# Side-chain swaps in a minibinder for a Shewanella protein

The target is a chalcone isomerase domain-containing protein from Shewanella, possibly a single domain of it: MTNLTIQPFFFSAYKPISGLGKLIKLGFSAVLIFASQLGQVYGDQLNTNYQTSTDEAASNIISVAKVDTQSLVKVGEADMDVMWFDVYLAKLYTTDGQYQQNRYPVMLDIEYHRDISAQDLIEATIDQWQAMGLSASEIDNIKTHLSSAWPDVAKGDRLSFVIHNHQLAEFLVNDKPFYQVSDLVFSQAFIDIWLSERTSRPKLRKQLIGEVR

The starting minibinder has 73 residues: QLSPALEQIVFMLALEIQKELDDLAAANGGNSSLEAKKAIVDRVFNARLAQMTDPKDRETIRKQQEAFKAIVQ

This is the structural model for those sequences.
Amino acid sequence: MTNLTIQPFFFSAYKPISGLGKLIKLGFSAVLIFASQLGQVYGDQLNTNYQTSTDEAASNIISVAKVDTQSLVKVGEADMDVMWFDVYLAKLYTTDGQYQQNRYPVMLDIEYHRDISAQDLIEATIDQWQAMGLSASEIDNIKTHLSSAWPDVAKGDRLSFVIHNHQLAEFLVNDKPFYQVSDLVFSQAFIDIWLSERTSRPKLRKQLIGEVR
Amino acid sequence: QLSPALEQIVFMLALEIQKELDDLAAANGGNSSLEAKKAIVDRVFNARLAQMTDPKDRETIRKQQEAFKAIVQ
Repeated sequence: MTNLTIQPFFFSAYKPISGLGKLIKLGFSAVLIFASQLGQVYGDQLNTNYQTSTDEAASNIISVAKVDTQSLVKVGEADMDVMWFDVYLAKLYTTDGQYQQNRYPVMLDIEYHRDISAQDLIEATIDQWQAMGLSASEIDNIKTHLSSAWPDVAKGDRLSFVIHNHQLAEFLVNDKPFYQVSDLVFSQAFIDIWLSERTSRPKLRKQLIGEVR
Repeated sequence: QLSPALEQIVFMLALEIQKELDDLAAANGGNSSLEAKKAIVDRVFNARLAQMTDPKDRETIRKQQEAFKAIVQ
């Protein structure tokens, strides 16, 4: 457990003000270099997923339907720690408890073990996208969802993200719908922070997808 | 036991240090010297300490700094 860097909650003391979000950008600009070619890979993944889902959705209106998240089956789980700090417990769910890349529905459920502001979660997400090699323009195209995606979380809160199908995903807070997303580029880029082979935390990924316990 | 405010400060420092340790490991092919790791801990903590004024809080953070240096060995 070493690599899901919540990059750059670098929090300079210049702004010892309330809220972690205001401290995030000061005094630090380190870039983790994982050699990855994200733009083409994401495009290919989305096309493949869309074609597969289109075949199924063409026969019914399930393309706009939400899955009952209570009916999903756990694939795996992993603790995310930084040093001796217990940050969250993540769980992955699918229809049958088996993970396949680009198969939906898929739900990531994160139980936070610390208070984290909404702004800090936004900045961590952008930092992970940068670490995965997304360009500034790719990030700019999808980051607009983040301001509405979640509230401040307190210790014990769960933030879930479910991709129902190629057309619909949503964030839930403590199992209550919070924000819907119909931008598959965003949805796939978001969940790939945990599930892509380019993740900064390959051991955490393997636990989540059921390859390691 | 840390106050909630100080505990949050230490957590943010832990995130920064982990990021720099990962960068150091990547730059050196996984073979980072103990002295380089401790230097990262000291630099990150000292930068935060320079912004703090309460002597009791500063002493608490210095104790955490020594604990972090012990852990990166």

The site centres on a hydrophobic stretch of strand and loop, made of target Val82, Met83, Trp84, Phe85 and Val87, with Arg114 nearby. The binder's first helix lays Val10, Phe11, Ala14, Leu15, Ile17 and Gln18 along it, while Glu7 and Gln8 make polar contacts with the arginine. Its third helix adds Phe68 and Ile71.

All structures and binding outcomes here are computed estimates, and none has been measured. Each mutant is built on and compared with the working design, the best so far.

## 1. F11L

Is F11L predicted to leave the target bound more firmly? No, far less firmly. Binder Phe11 rests against target Phe85, Val87 and Arg114, whereas the leucine mutant cannot be placed reliably. A smaller, nonaromatic side chain probably fails to span that surface. Phe11 stays.

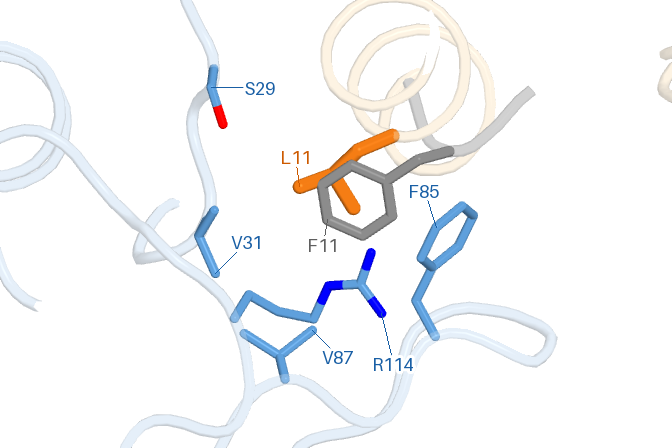
F11L beside target Phe85, Val87 and Arg114, with the old side chain gray, the new one orange and target residues blue. Only one of the repeated predictions is pictured each time, with dashes for its possible hydrogen bonds; a bond that most other predictions lack is treated as absent in the text.

## 2. V10W + A47W

Does V10W + A47W improve predicted binding? No, it makes it worse. Binder Val10 lies against target Phe85, while Ala47, on the binder's second helix, has no lasting contact. The mutant has no dependable pose. Crowding at position 10 is plausible, but neither swap is tested alone.

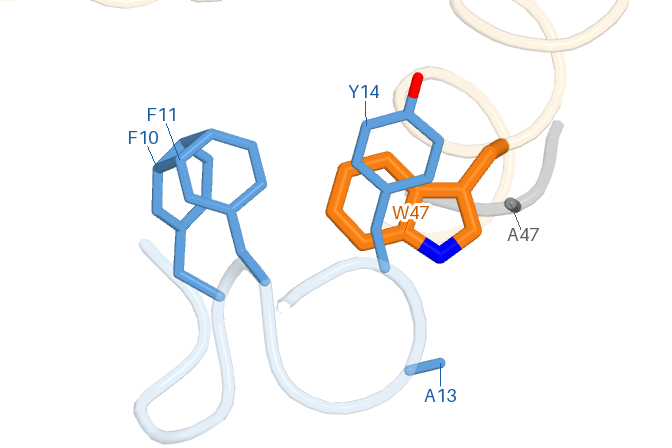
A47W with target Phe10, Phe11, Ala13 and Tyr14.

## 3. M12L + E16R

Suppose M12L + E16R were present: would we expect a poorer binder? No, one about as good. As the binder shifts, its Leu12 grazes target Asp120, where methionine had no stable partner. Binder Arg16 loses the glutamate's faint touch on target Phe11. Such marginal contacts seem to count for little, and neither swap is kept.

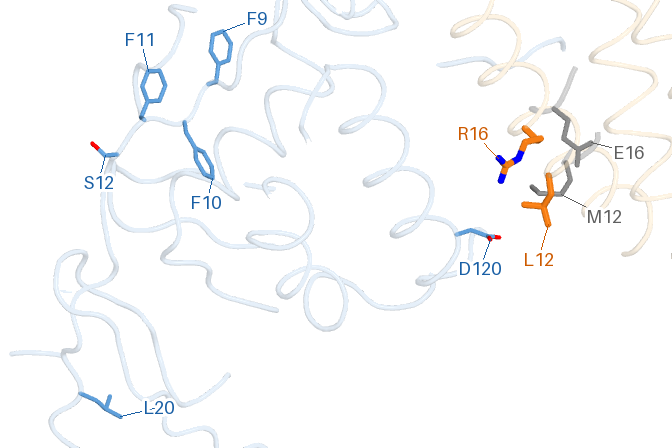
M12L + E16R with target residues including Phe11, Leu20 and Asp120.

## 4. E16Q

Could you tell me whether E16Q improves the modelled affinity? No, it holds steady. Removing the charge ends binder residue 16's light contact with target Phe11. The pose moves, and binder Gln8 loses its hydrogen bond to target Arg114 at no evident net cost. The working design is unchanged.

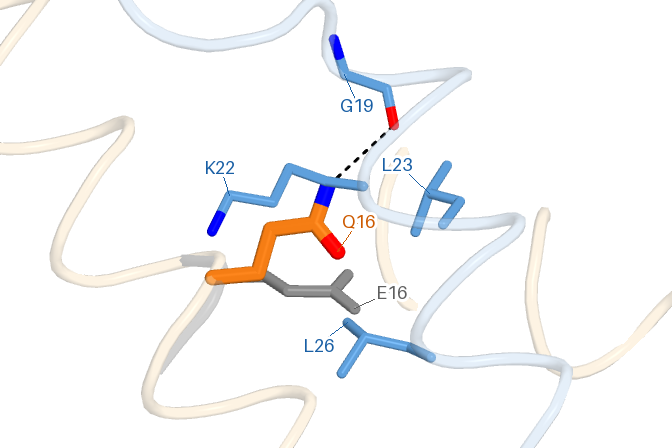
E16Q near target Lys22, Leu23 and Leu26, with the old binder laid onto the new pose.

## 5. F11T

If F11T were made, would computed binding suffer? Yes, severely. The binder ring that meets target Phe85, Val87 and Arg114 is gone, and no trustworthy pose emerges. Threonine is small and polar, but hydrophobic leucine also fails, suggesting that size and shape matter here.

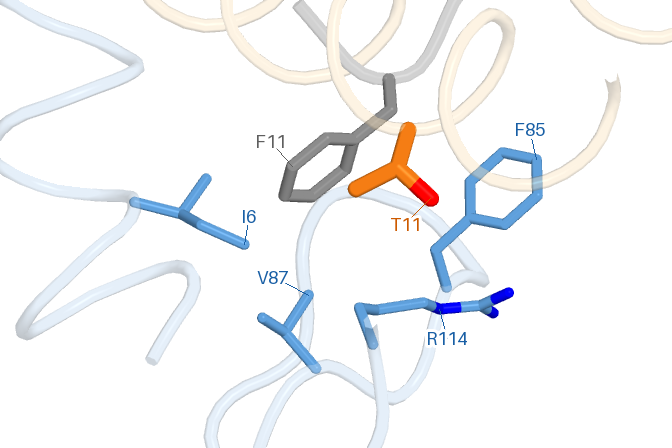
F11T with target Ile6, Phe85, Val87 and Arg114.

## 6. M12L

I'm curious: does M12L alone give a firmer predicted hold? No, it is about as firm. Binder Met12 has no consistent partner, while Leu12 settles against target Leu23 and Ile24 in a shifted pose. These hydrophobic contacts bring no apparent benefit, and the swap is set aside.

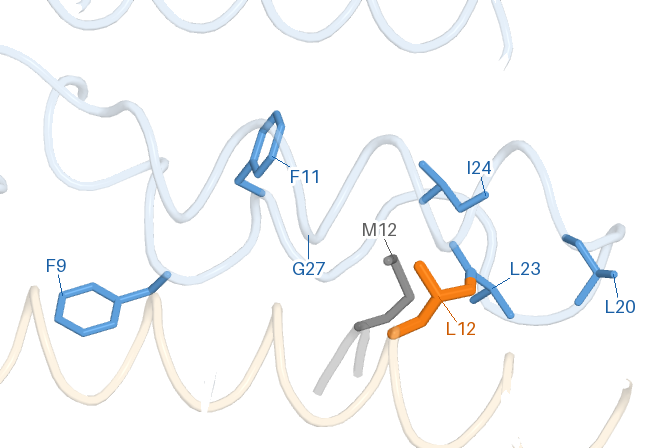
M12L with target residues including Leu20, Leu23 and Ile24.

## 7. M12A + A47L

Does M12A + A47L improve modelled binding? No, it is roughly neutral. Neither binder position holds the target before or after, which probably explains the tolerance. A shift brings binder Glu7 against target Phe85, but the working design stands.

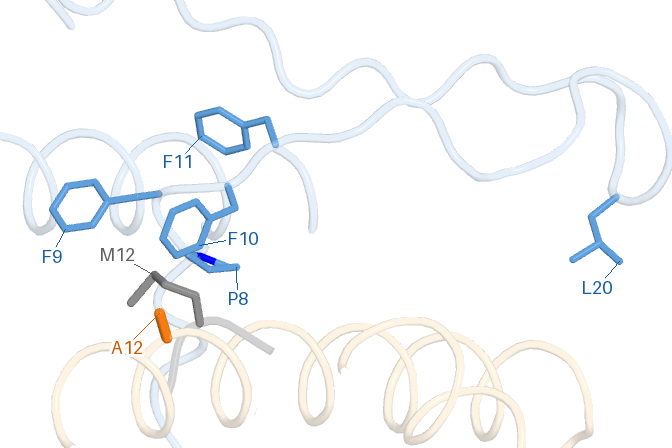
M12A with target residues including Phe9, Phe10 and Phe11.

## 8. A14Y + Q51M

Suppose the binder carried A14Y + Q51M: would it be predicted to bind more poorly? Yes, far more poorly. Binder Ala14 tucks against target Met83 and Phe85, while binder Gln51 has no regular contact. The mutant cannot be positioned with confidence. Tyrosine may not fit where a methyl group sat, though the paired swap leaves the blame uncertain.

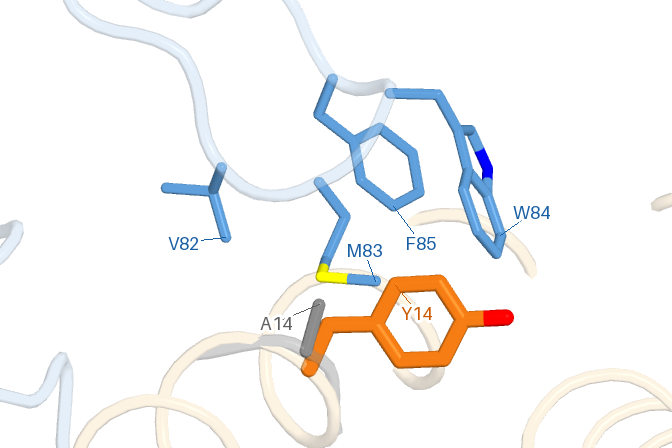
A14Y with target Val82, Met83, Trp84 and Phe85.

## 9. E16W + D23F

Would you tell me whether E16W + D23F raises the expected affinity? No, it stays level. Binder Glu16 only brushes target Phe11, binder Asp23 has no stable contact, and neither aromatic replacement finds one. The shifted binder gains salt bridges from its Lys19 to target Asp127 and from its Asp22 to target Arg201. The contacts do not explain why no gain follows, and both swaps are dropped.

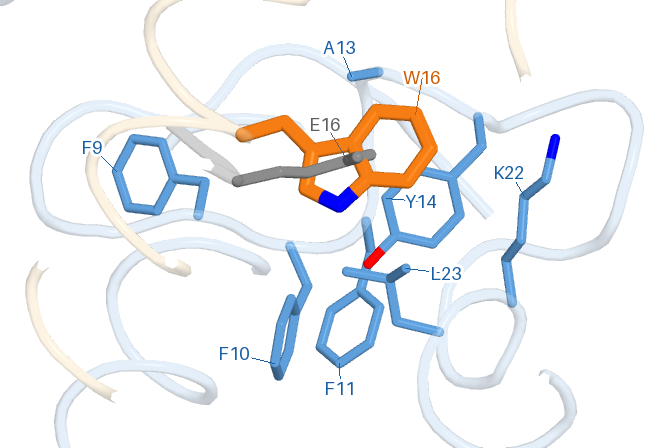
E16W with target residues including Phe11, Tyr14 and Lys22.

## 10. A67L

If A67L were made, would predicted binding suffer? No, it would hold steady. Ala67, on the binder's third helix, just reaches target Trp84. After a shift in pose, leucine makes no lasting contact, so its extra bulk seems to go unused. The working design keeps alanine.

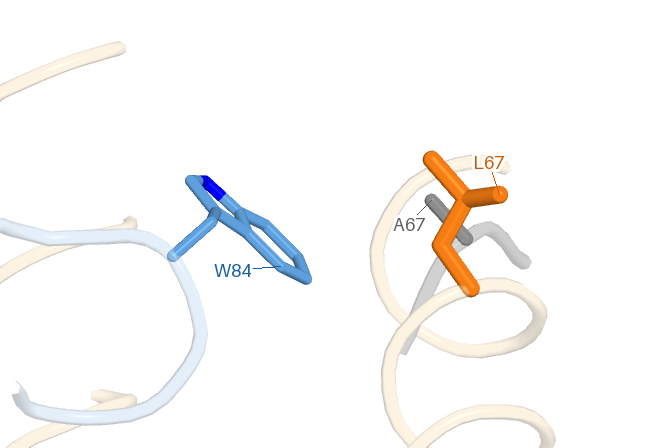
A67L with target Trp84.

## 11. R48E + Q51K

I wonder whether R48E + Q51K holds the target more firmly in the model? No, about as firmly. Both positions, on the binder's second helix, go from no stable contact to skimming target Leu20 as the pose moves. Neither new charge finds a partner, which may explain the indifference. Neither is carried forward.

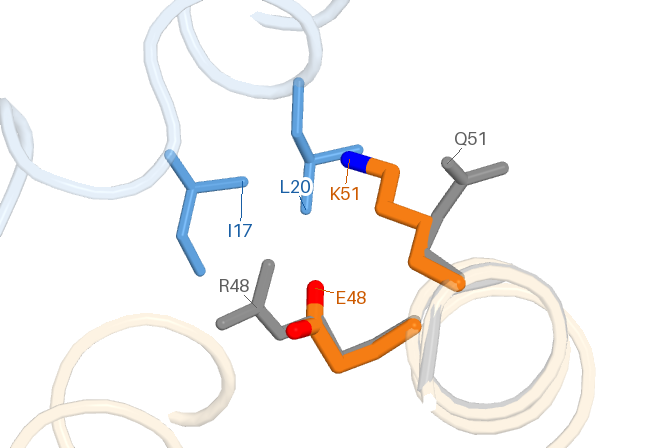
R48E + Q51K near target Ile17 and Leu20, with the old binder laid onto the new pose.

## 12. D23Q + I71Y

Does D23Q + I71Y improve computed binding? Yes, greatly. Binder Ile71 meets only target Trp84, whereas Tyr71 covers Met83 too, and a broad ring plausibly suits that sulfur-bearing and aromatic pair. The pose shifts, and binder Lys19 forms a salt bridge with target Asp127.

Binder residue 23 has no steady contact in either form, but losing its negative charge could contribute, so the credit cannot be divided. This mutant becomes the working design.

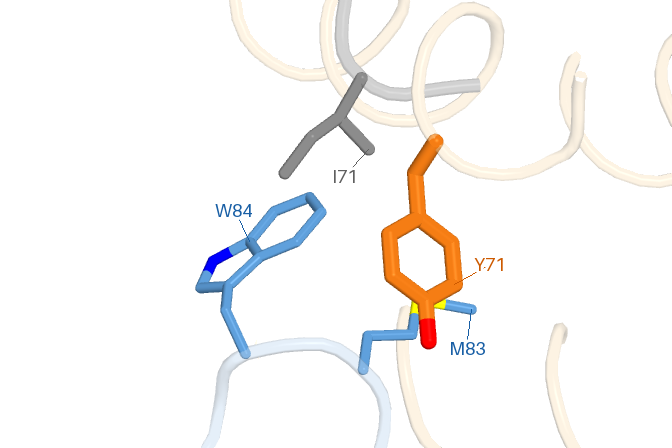
I71Y with target Met83 and Trp84.

## 13. F11W

Suppose F11W were added: would the prediction be for a poorer binder? Yes, a poorer one. Binder Trp11 keeps the phenylalanine's contacts with target Phe85, Val87 and Arg114 and adds Val82. In the shifted pose, binder Ala14 meets target Met83, binder Ala67 meets target Trp84, and binder Tyr71 hydrogen-bonds to the Met83 backbone.

However, binder Gln8 loses its bond to target Arg114. E16Q tolerates that loss, so the contacts alone do not explain the decline. The larger ring may simply fit less comfortably, and Phe11 stays.

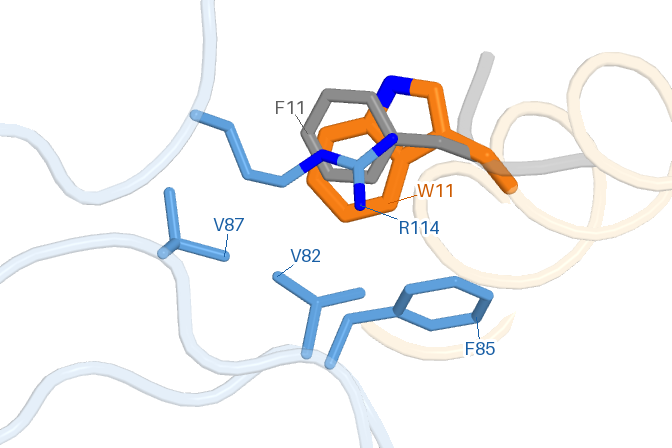
F11W with target Val82, Phe85, Val87 and Arg114.

## 14. D22Y + Y71M

May I ask whether D22Y + Y71M improves predicted affinity? No, it drops sharply. Unlike the unpartnered aspartate, binder Tyr22 leans on target Ala30 and hydrogen-bonds to its backbone. Binder Met71 still touches target Met83 and Trp84.

The binder shifts, however: its Glu7 gains target Phe85, its Ile17 leaves Met83, and its Lys19 loses the bridge to target Asp127. Losing the ring at position 71 may be responsible, but Tyr22 could also pull the binder out of place. Both swaps are discarded.

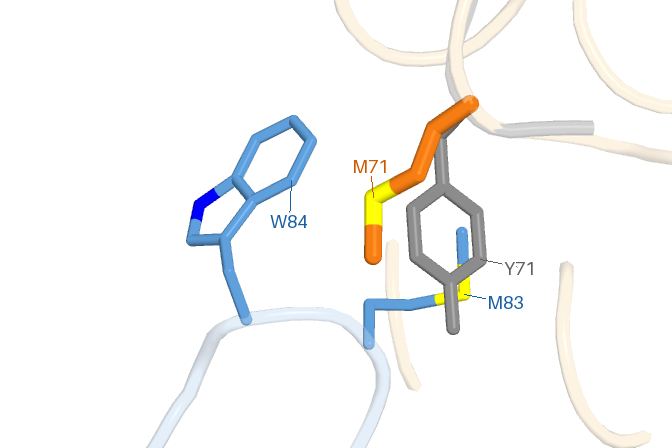
Y71M near target Met83 and Trp84, with the old binder laid onto the new pose.

## 15. E16M + F68Y

If E16M + F68Y were made, would modelled binding suffer? Yes, badly. Binder Phe68 contacts target Met83 and Trp84, but Tyr68 retains only Met83, which binder Ile17 also leaves. As the pose moves, binder Glu7, Gln18 and Ala67 pick up target Phe85, Arg201 and Trp84, respectively.

Binder position 16 is unengaged before and after and tolerates other swaps. Suspicion therefore falls on the added hydroxyl in a hydrophobic spot, though it is not tested separately. The working design stands.

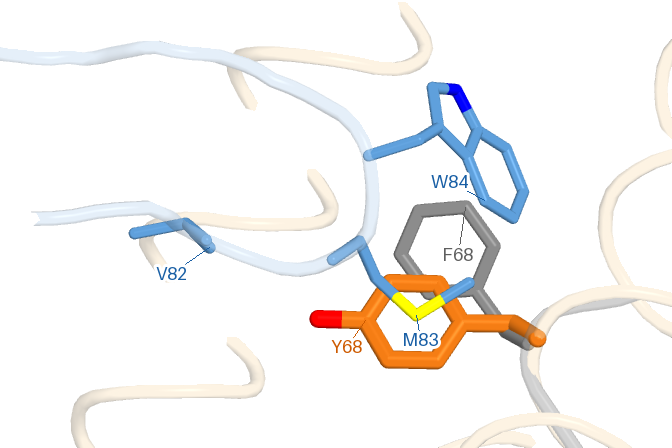
F68Y near target Val82, Met83 and Trp84, with the old binder laid onto the new pose.

## 16. E7D + M12L

I'd welcome your view: is E7D + M12L expected to bind the target more firmly? Yes, more firmly. Binder Asp7 preserves the glutamate's salt bridge to target Arg114 with a shorter side chain. Binder Met12 rests on target Asp120 in the working design, while Leu12 only grazes it.

The pose adjusts, and binder Gln8 gains a hydrogen bond to the backbone of target Asp115. The shorter acid may draw the helix toward that loop. M12L alone is neutral in the starting design, but its surroundings differ here, so either swap could matter. Both are kept.

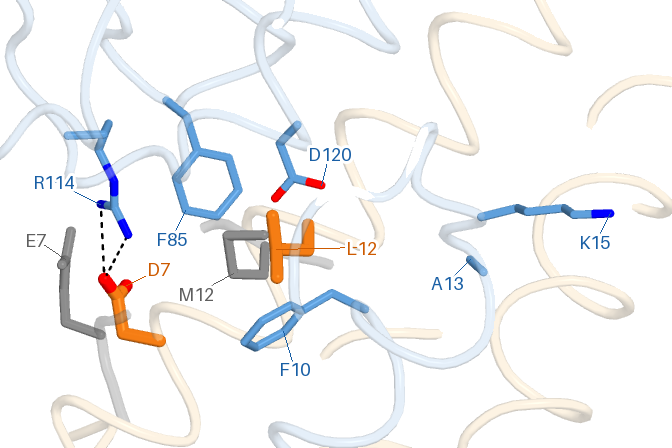
E7D + M12L with target residues including Phe85, Arg114 and Asp120.

## 17. A67K

Does A67K improve predicted binding? Yes. Where binder Ala67 scarcely reaches target Trp84, Lys67 lies against it. Lysine's flexible chain can follow an indole face, and its charge can attract the ring, which might explain why it helps where leucine does not. The pose is different, though, and leucine is tried on an earlier design, so this reading is tentative. The swap is kept.

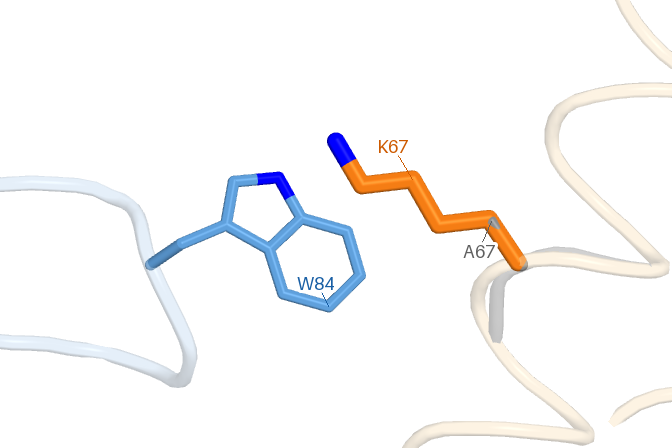
A67K near target Trp84, with the old binder laid onto the new pose.

## What does this target want from a binder?

The best design overall carries E7D + M12L + D23Q + A67K + I71Y. Its interface is confidently modelled, and it is predicted to bind far better than the start.

Its sequence is: QLSPALDQIVFLLALEIQKELDQLAAANGGNSSLEAKKAIVDRVFNARLAQMTDPKDRETIRKQQEKFKAYVQ

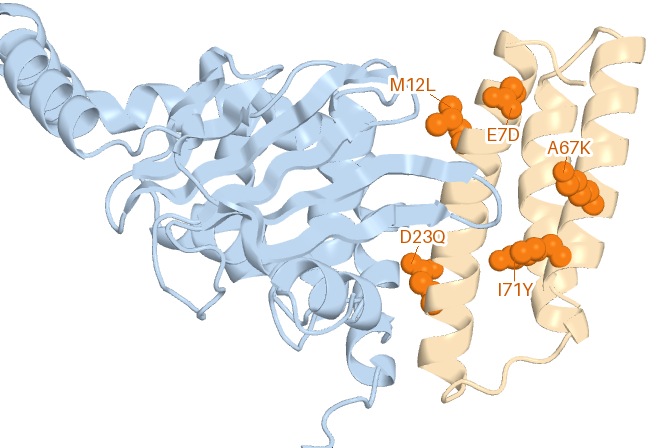
The whole final complex, with the target pale blue, the binder pale orange and side chains that differ from the start as orange spheres.

The predictions favor a close hydrophobic fit along the binder's first helix. Position 11 does best as phenylalanine, set against target Phe85, Val87, Arg114 and Ile116. Compact Val10 and Ala14 on the binder meet target Phe85, while its Leu15 and Gln18 cover target Val82 and its Ile17 covers Met83.

On the third helix, they favor aromatic Phe68 and Tyr71 over target Met83 and Trp84, with binder Lys67 alongside the tryptophan. Around this core, the preferred design pairs its Asp7 with target Arg114, its Gln8 with Arg114 and the target's Asp115 backbone, and its Lys19 with target Asp127.

The predictions argue against shrinking or enlarging binder Phe11. Less certainly, because the swaps come in pairs, they disfavor bulky rings at positions 10 and 14, a hydroxyl at 68 and loss of the ring at 71. Second-helix swaps bring no computed gain, and extra contacts alone do not ensure better predicted binding.